The target is the PABC domain of the Schizosaccharomyces pombe cytoplasmic and nuclear polyadenylate-binding protein: PERFTAADLAAVPEESRKQVLGELLYPKVFVREEKLSGKITGMLLEMPNSELLELLEDDSALNERVNEAIGVLQEFVD

The starting binder is an antibody Fv: VH: QVQLVQSGAEVKKPGASVKVSCKASGYSLLLSIIHWVRQAPGQGLEWMGYIYPALDYTKYNEKFRGKATMTSDTSASTAYMELSSLRSDDTAVYYCARQELFTESMDYWGQGTTVTVSS VL: DIVMTQSPSTLSASVGDRVTITCKASQDIIFMLAWYQQKPGKAPKLLISDASTLQSGVPSRFSGSGSGTEFTLTISSLQPDDFATYFCQQAYSAQTTFGQGTKLEIK

The two are predicted to dock like this:
């Protein structure tokens, strides 16, 4: 479905919730920043699950978080 | 558990085509990238490209653009790679492999499909 | 394209030896490097991701290190099961590439 809700996440076993959220976020990160998309997604998953659910529905907020993550990763590359 | 099972060995004549399948089980094919990697006899691993079914997106190594076509059927949990206009130097083992989400390494591999092109 | 160069191409060693294989990247890939083991007739097997993270089920005698452009795979005490070909792979770029391989042979 187009929308993933808090109820949908509650149906996922606790230990699998970050993996599921990561799988949902990855394609959205991928279209924005194909390079390093796995690392960026992993950094985003450090946020609380409630905030991650909001990012899935708000592309502008997600892009801002992705830019922040890219900035952190620049310390390793440049 | 995650498993990738590929179609069986093929023997083909030059000029023919072949379509190799890679059936995924134990996870959702839709949500993961599947890479294709070839290995000519006695040679190393050569990345051919990948398909990302969730985005209907493929990326090819330029060497194989026009030679390889990667598709998927998510309802059948199967990724495919078709090689066209086969030549003898296309003789190789062809692997599919799943990309691990965060490290982007290839954590699960199919058993390989041997394609032999001979006259 | 990012070129991955392994050294040596072939390595002869005895059971119990400490073995080191090097992989150099043509540009900075931070730590996004994987190591694979391949035995004849078999698919490659992932040993190490992110330069140093050991995959579940891989013996602790395998270790990886490095960052930037130079990376090493070390087998601390070589076992008979370790005779194989080893490949590095950069996972930094979507155009992922493998090193040419290092064949580890019994001396």
């Amino acid at each position: 479905p187009e929308r993933f809700t808090a109820a949908d996440l509650a149906a996922v076993p606790e230990e699998s919730r970050k993996q599921v959220l990561g799988e949902l976020l990855y394609p959205k990160v991928f279209v924005r920043e194909e390079k390093l998309s796995g690392k960026i997604t992993g950094m985003l998953l450090e946020m609380p699950n409630s905030e991650l659910l909001e990012l899935l529905e708000d592309d502008s907020a997600l892009n801002e978080r992705v830019n922040e993550a890219i900035g952190v990763l620049q310390e390793f590359v440049d | 558990q995650v498993q990738l099972v590929q179609s069986g060995a093929e023997v083909k004549k030059p000029g023919a085509s072949v379509k190799v399948s890679c059936k995924a089980s134990g996870y959702s094919l839709l949500l993961s990238i599947i890479h294709w990697v070839r290995q000519a006899p006695g040679q190393g691993l050569e990345w051919m490209g990948y398909i990302y079914p969730a985005l209907d997106y493929t990326k090819y190594n330029e060497k194989f653009r026009g030679k390889a076509t990667m598709t998927s059927d998510t309802s059948a949990s199967t990724a495919y790679m078709e090689l066209s206009s086969l030549r003898s130097d296309d003789t190789a083992v062809y692997y599919c492999a799943r990309q691990e989400l965060f490290t982007e390494s290839m954590d699960y591999w199919g058993q390989g499909t041997t394609v032999t092109v001979s006259s | 394209d990012i070129v991955m160069t392994q050294s040596p191409s072939t390595l002869s060693a005895s059971v119990g030896d400490r073995v080191t294989i090097t992989c150099k990247a043509s540009q900075d890939i931070i730590f996004m490097l994987a190591w694979y083991q391949q035995k004849p007739g078999k698919a490659p097997k992932l040993l190490i991701s992110d330069a140093s993270t050991l995959q579940s089920g891989v013996p602790s005698r395998f270790s990886g290190s490095g960052s930037g452009t130079e990376f090493t795979l070390t087998i601390s005490s070589l076992q008979p099961d370790d005779f194989a070909t080893y490949f590095c792979q950069q996972a930094y770029s979507a155009q992922t590439t493998f090193g040419q391989g290092t064949k580890l042979e019994i001396k």

The site is mostly helical. The heavy chain (HC) covers Y26, F30 and the surface around G22 and T41, while the light chain (LC) meets L36, K39, F76 and V77. Both reach the loop residue E34. Binder residues carry HC or LC, unprefixed residues are the target's, and numbering is sequential along each chain. All structures and outcomes here are a model's predictions, unverified by experiment. Each variant is built on the template, the best design so far.

Given HC Y50K, HC L101W and LC D28I, the first variant is expected to fall far short of the starting design in binding. Originally, HC Y50 lies against F30 and hydrogen-bonds to E34, HC L101 fits against G22, E23 and Y26, and LC D28 grazes F76 and V77. The variant cannot be placed reliably on the target, so crowding by the tryptophan is only a guess.

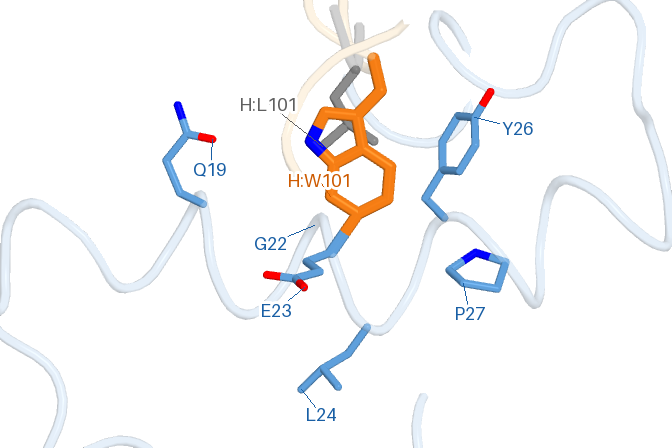
HC L101W near G22, E23 and Y26, with the old side chain gray, the new one orange and target residues blue. These views use one predicted model apiece and draw its polar contacts as dashes; the text goes by what most predictions agree on, which may be fewer bonds.

With HC S28N and HC F102M, predicted binding is better, and this becomes the template. In CDR-H3, HC M102 keeps the phenylalanine's contact with T41 but trades G42 and L45 for G22. Nearby, HC E100 gains a hydrogen bond to Q19, while HC Q99 loses one to Y26. HC position 28 makes no lasting contact either way, so the flexible methionine is the likelier contributor, though it is not tested alone.

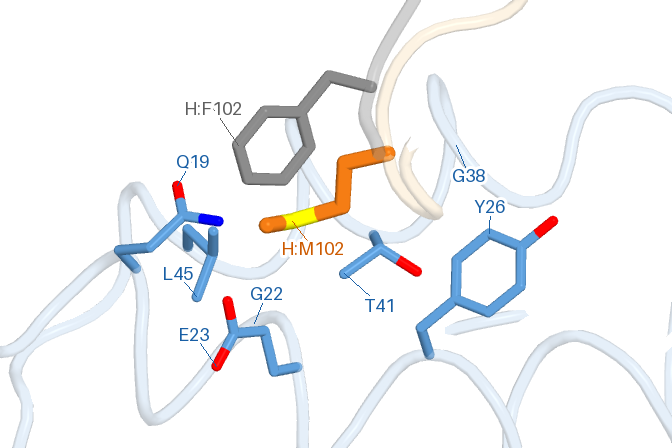
HC F102M beside G22, T41 and L45.

What LC S93D and LC A94L do is boost predicted binding, and both carry forward. In CDR-L3, LC L94 keeps the alanine's contact with E34 and also reaches F30, while LC D93 now brushes K35. Covering more of the aromatic ring could help, as could placing an acid near the lysine.

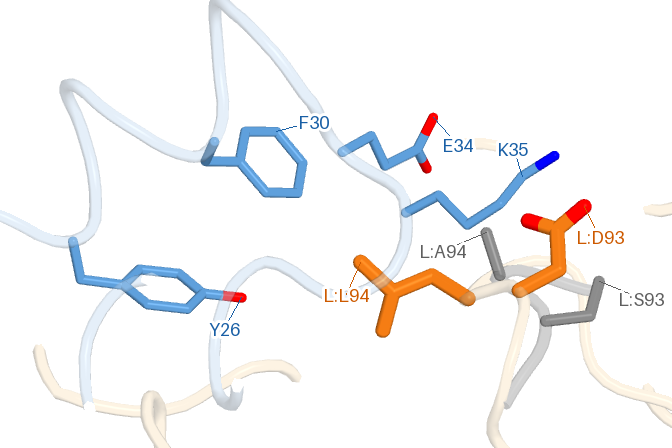
LC S93D and LC A94L with F30, E34 and K35.

After HC Y50N and HC E104H, computed affinity is about level with the template, which stays. HC N50 gives up the tyrosine's contacts with F30 and E34. HC H104 loses the glutamate's salt bridge to K39 but hydrogen-bonds to the backbone of L36, G38 and K39, so gains may offset losses.

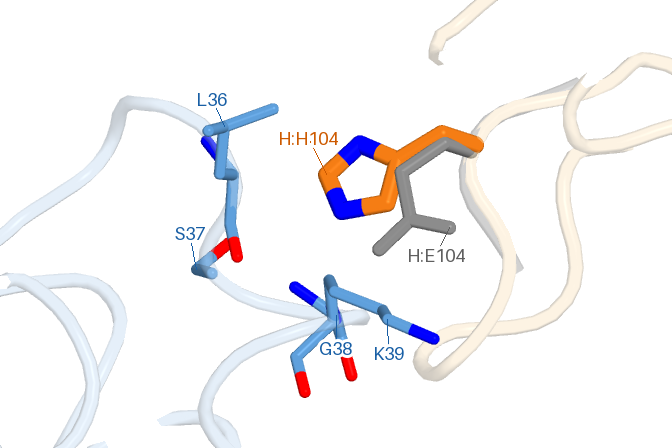
HC E104H alongside L36, S37, G38 and K39.

Given HC L55M and LC F31V, the variant is expected to roughly equal the template in binding, and neither is kept. HC M55 extends the leucine's F30 contact to P27 and V31, whereas the smaller LC V31 lets go of K39 and F76. Packing added on one side may make up for packing lost on the other.

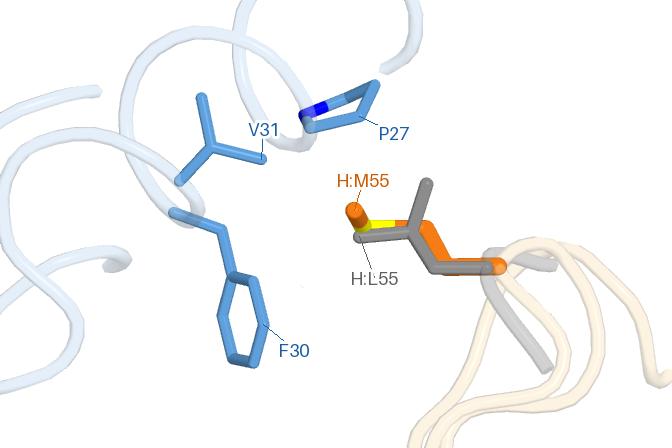
HC L55M with P27, F30 and V31.

With HC L29I and HC M102L, modelled binding is worse than the template's. HC position 29 has no steady contact before or after, and HC L102 meets G22 and T41 just as methionine does. The contacts do not explain the loss, although a branched side chain may fit this surface less well.

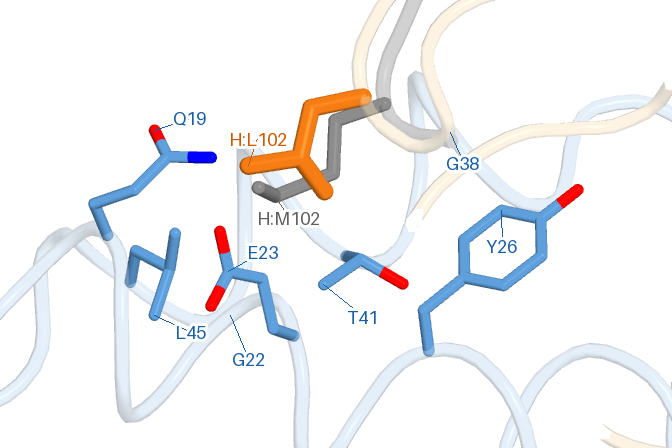
HC M102L next to G22 and T41.

HC Y50K and LC L94N leave predicted binding basically as it was, so the template stands. HC K50 replaces the tyrosine's contacts with a salt bridge to E34, while HC K59 loses its own. LC N94 gives up F30 but hydrogen-bonds to the K35 backbone. Tolerance of HC Y50K here suggests that the first variant suffers from its other substitutions, though the backgrounds differ.

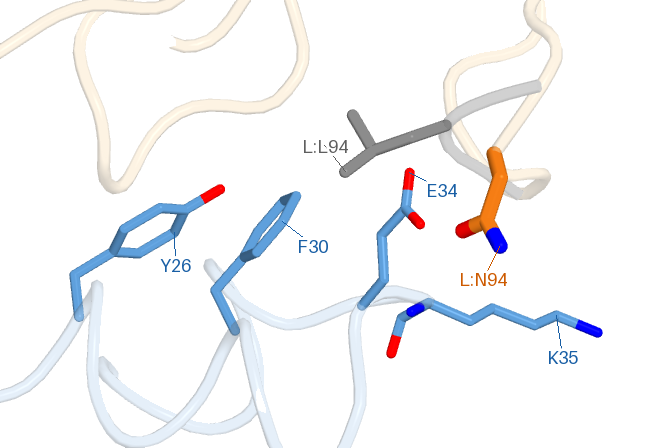
LC L94N near F30, E34 and K35.

After HC Y52F and HC M102D, the binder shows a large predicted loss in affinity. HC F52 still sits against Y26 and F30 and adds P27. HC D102 leaves G22 and T41, making a backbone hydrogen bond to K39 instead, and the salt bridge from HC K59 to E34 disappears. The likelier cause is the aspartate, a short, charged group that is costly to bury where methionine lay.

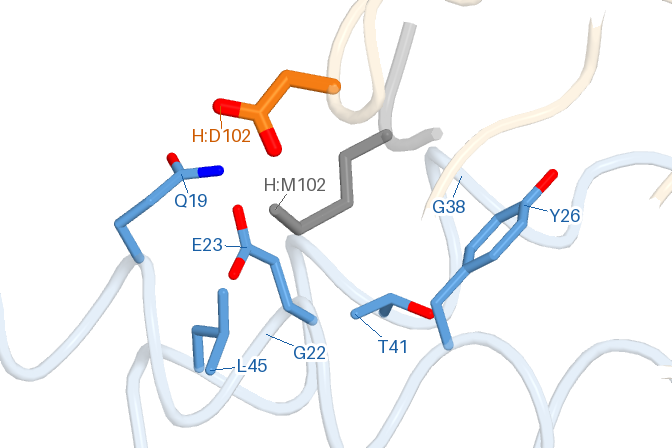
HC M102D with G22, G38 and T41.

Given HC M102L and the reversion LC D93S, the variant is expected to bind less well than the template. HC L102 retains G22 and T41 and adds Q19, and LC S93 skims K35 as the aspartate does. Elsewhere, LC D50 loses its salt bridge to K39. Both variants carrying HC M102L lose ground, which suggests a preference for methionine, though neither isolates it.

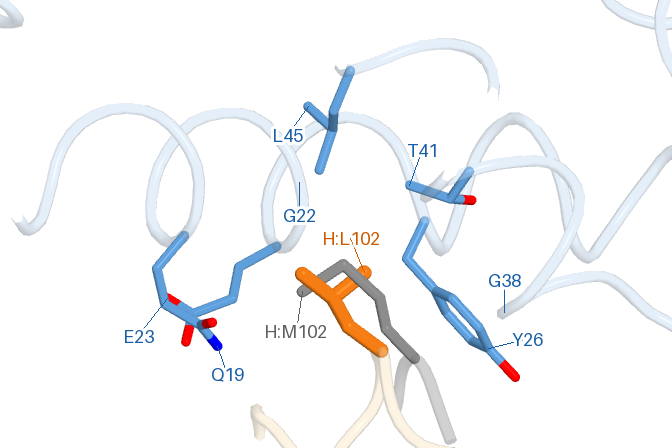
HC M102L among Q19, G22 and T41.

With LC I30Y and LC F31M, computed binding is about equivalent, and the template is unchanged. LC Y30 keeps the isoleucine's hydrophobic partners, L73, F76 and V77, and adds a hydrogen bond to the L73 backbone. That gain may be offset at K39, which loses its packing with LC positions 31 and 32 and its salt bridge to LC D50.

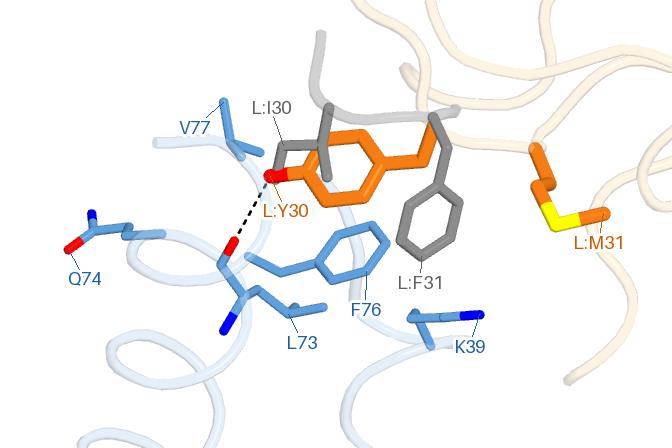
LC I30Y and LC F31M with K39, L73, F76 and V77.

HC Y50Q and LC D28E do little to predicted binding and are not kept. HC Q50 only grazes F30 and lacks the tyrosine's hydrogen bond to E34, although HC Y57 now rests against E34, perhaps compensating. LC E28 lies against V77 just as the shorter acid does.

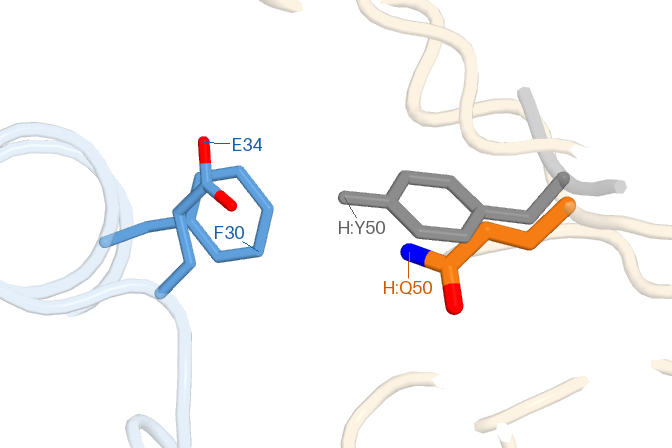
HC Y50Q beside F30 and E34.

After HC Y50L, LC D28M and LC Y92W, modelled affinity is on a par with the template, which is retained. HC L50 loses F30 and E34, and LC M28 loosens the contact with V77. The larger LC W92 reaches V77 while keeping K35 and L36, and neighboring CDR-H2 residues pick up P27, V31 and E34. The packing seems merely redistributed.

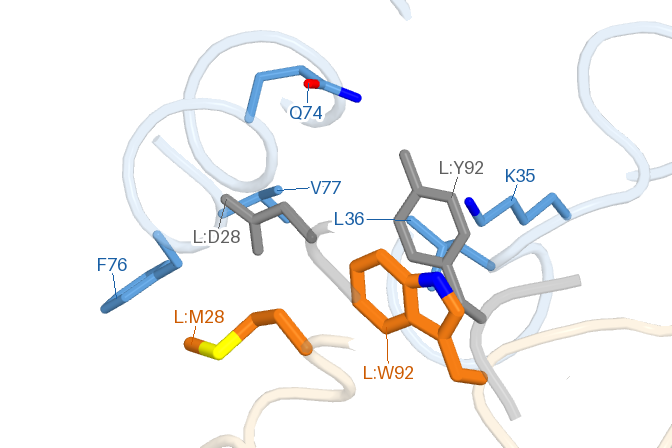
LC Y92W and LC D28M near K35, L36, F76 and V77.

Given HC A54G, LC F31Y and LC L33V, the variant is expected to slightly surpass the template in binding, and it takes over. LC Y31 keeps an aromatic ring against K39 but loses F76. The other two positions have no stable target contact before or after. The contacts offer no clear reason for this small gain.

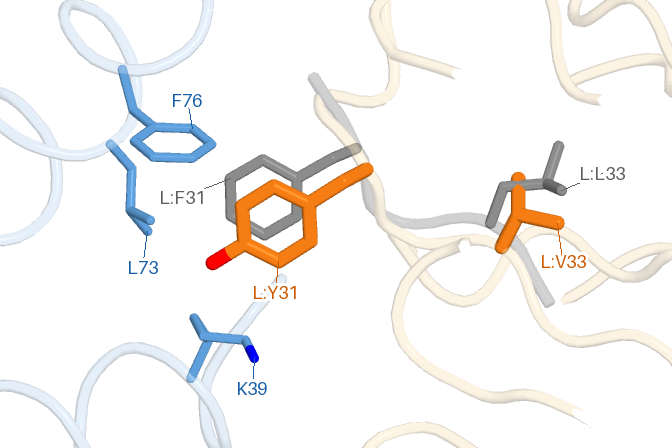
LC F31Y and LC L33V with K39, L73 and F76.

With HC I33Y and HC E104S, predicted binding is far worse than the new template's. HC Y33 turns the isoleucine's glancing contacts into packing against Y26 and F30, with a hydrogen bond to Y26. HC S104, however, loses the glutamate's packing with G38 and K39, along with its salt bridge to K39 and hydrogen bond to that residue's backbone. That loss is a plausible cause, but the bulky tyrosine may also disturb its neighbors, since HC Y50 comes off F30.

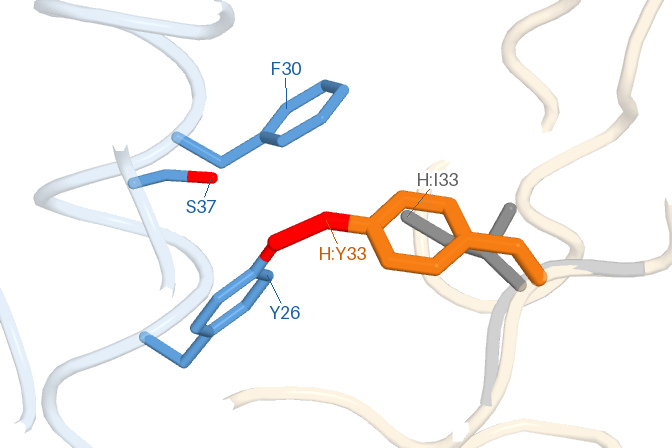
HC I33Y near Y26, F30 and S37.

The best design therefore carries HC S28N, HC A54G, HC F102M, LC F31Y, LC L33V, LC S93D and LC A94L. It is predicted to bind far better than the start, with moderate confidence in the modelled interface.

Its sequence is: VH: QVQLVQSGAEVKKPGASVKVSCKASGYNLLLSIIHWVRQAPGQGLEWMGYIYPGLDYTKYNEKFRGKATMTSDTSASTAYMELSSLRSDDTAVYYCARQELMTESMDYWGQGTTVTVSS VL: DIVMTQSPSTLSASVGDRVTITCKASQDIIYMVAWYQQKPGKAPKLLISDASTLQSGVPSRFSGSGSGTEFTLTISSLQPDDFATYFCQQAYDLQTTFGQGTKLEIK

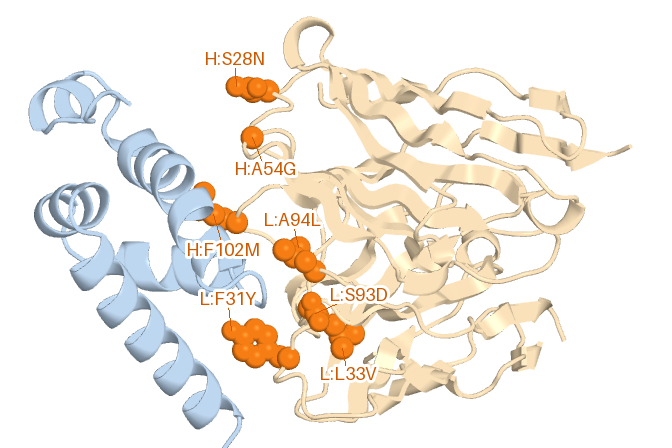
The final complex, with the target pale blue, the binder pale orange and side chains that differ from the start as orange spheres.

Against this target, the predictions favor aromatic and aliphatic cover for Y26 and F30, supplied by HC Y52, HC L55, HC Y57, HC L101 and LC L94. At HC position 102, facing G22 and T41, designs with methionine fare better than those with phenylalanine or leucine. HC position 104 appears to need a polar side chain long enough to reach the backbone around K39, as glutamate and histidine do. In the best design, K39 also meets the acid of LC D50 and the ring of LC Y31, while LC I30 covers L73, F76 and V77, and LC Y92 and LC D93 meet K35.

HC position 50 seems permissive despite its contacts, and extra contacts alone do not ensure a predicted gain. The substitutions to avoid are aspartate at HC position 102, serine at HC position 104, and possibly large aromatics at HC positions 33 and 101, bearing in mind that each is seen only alongside other changes.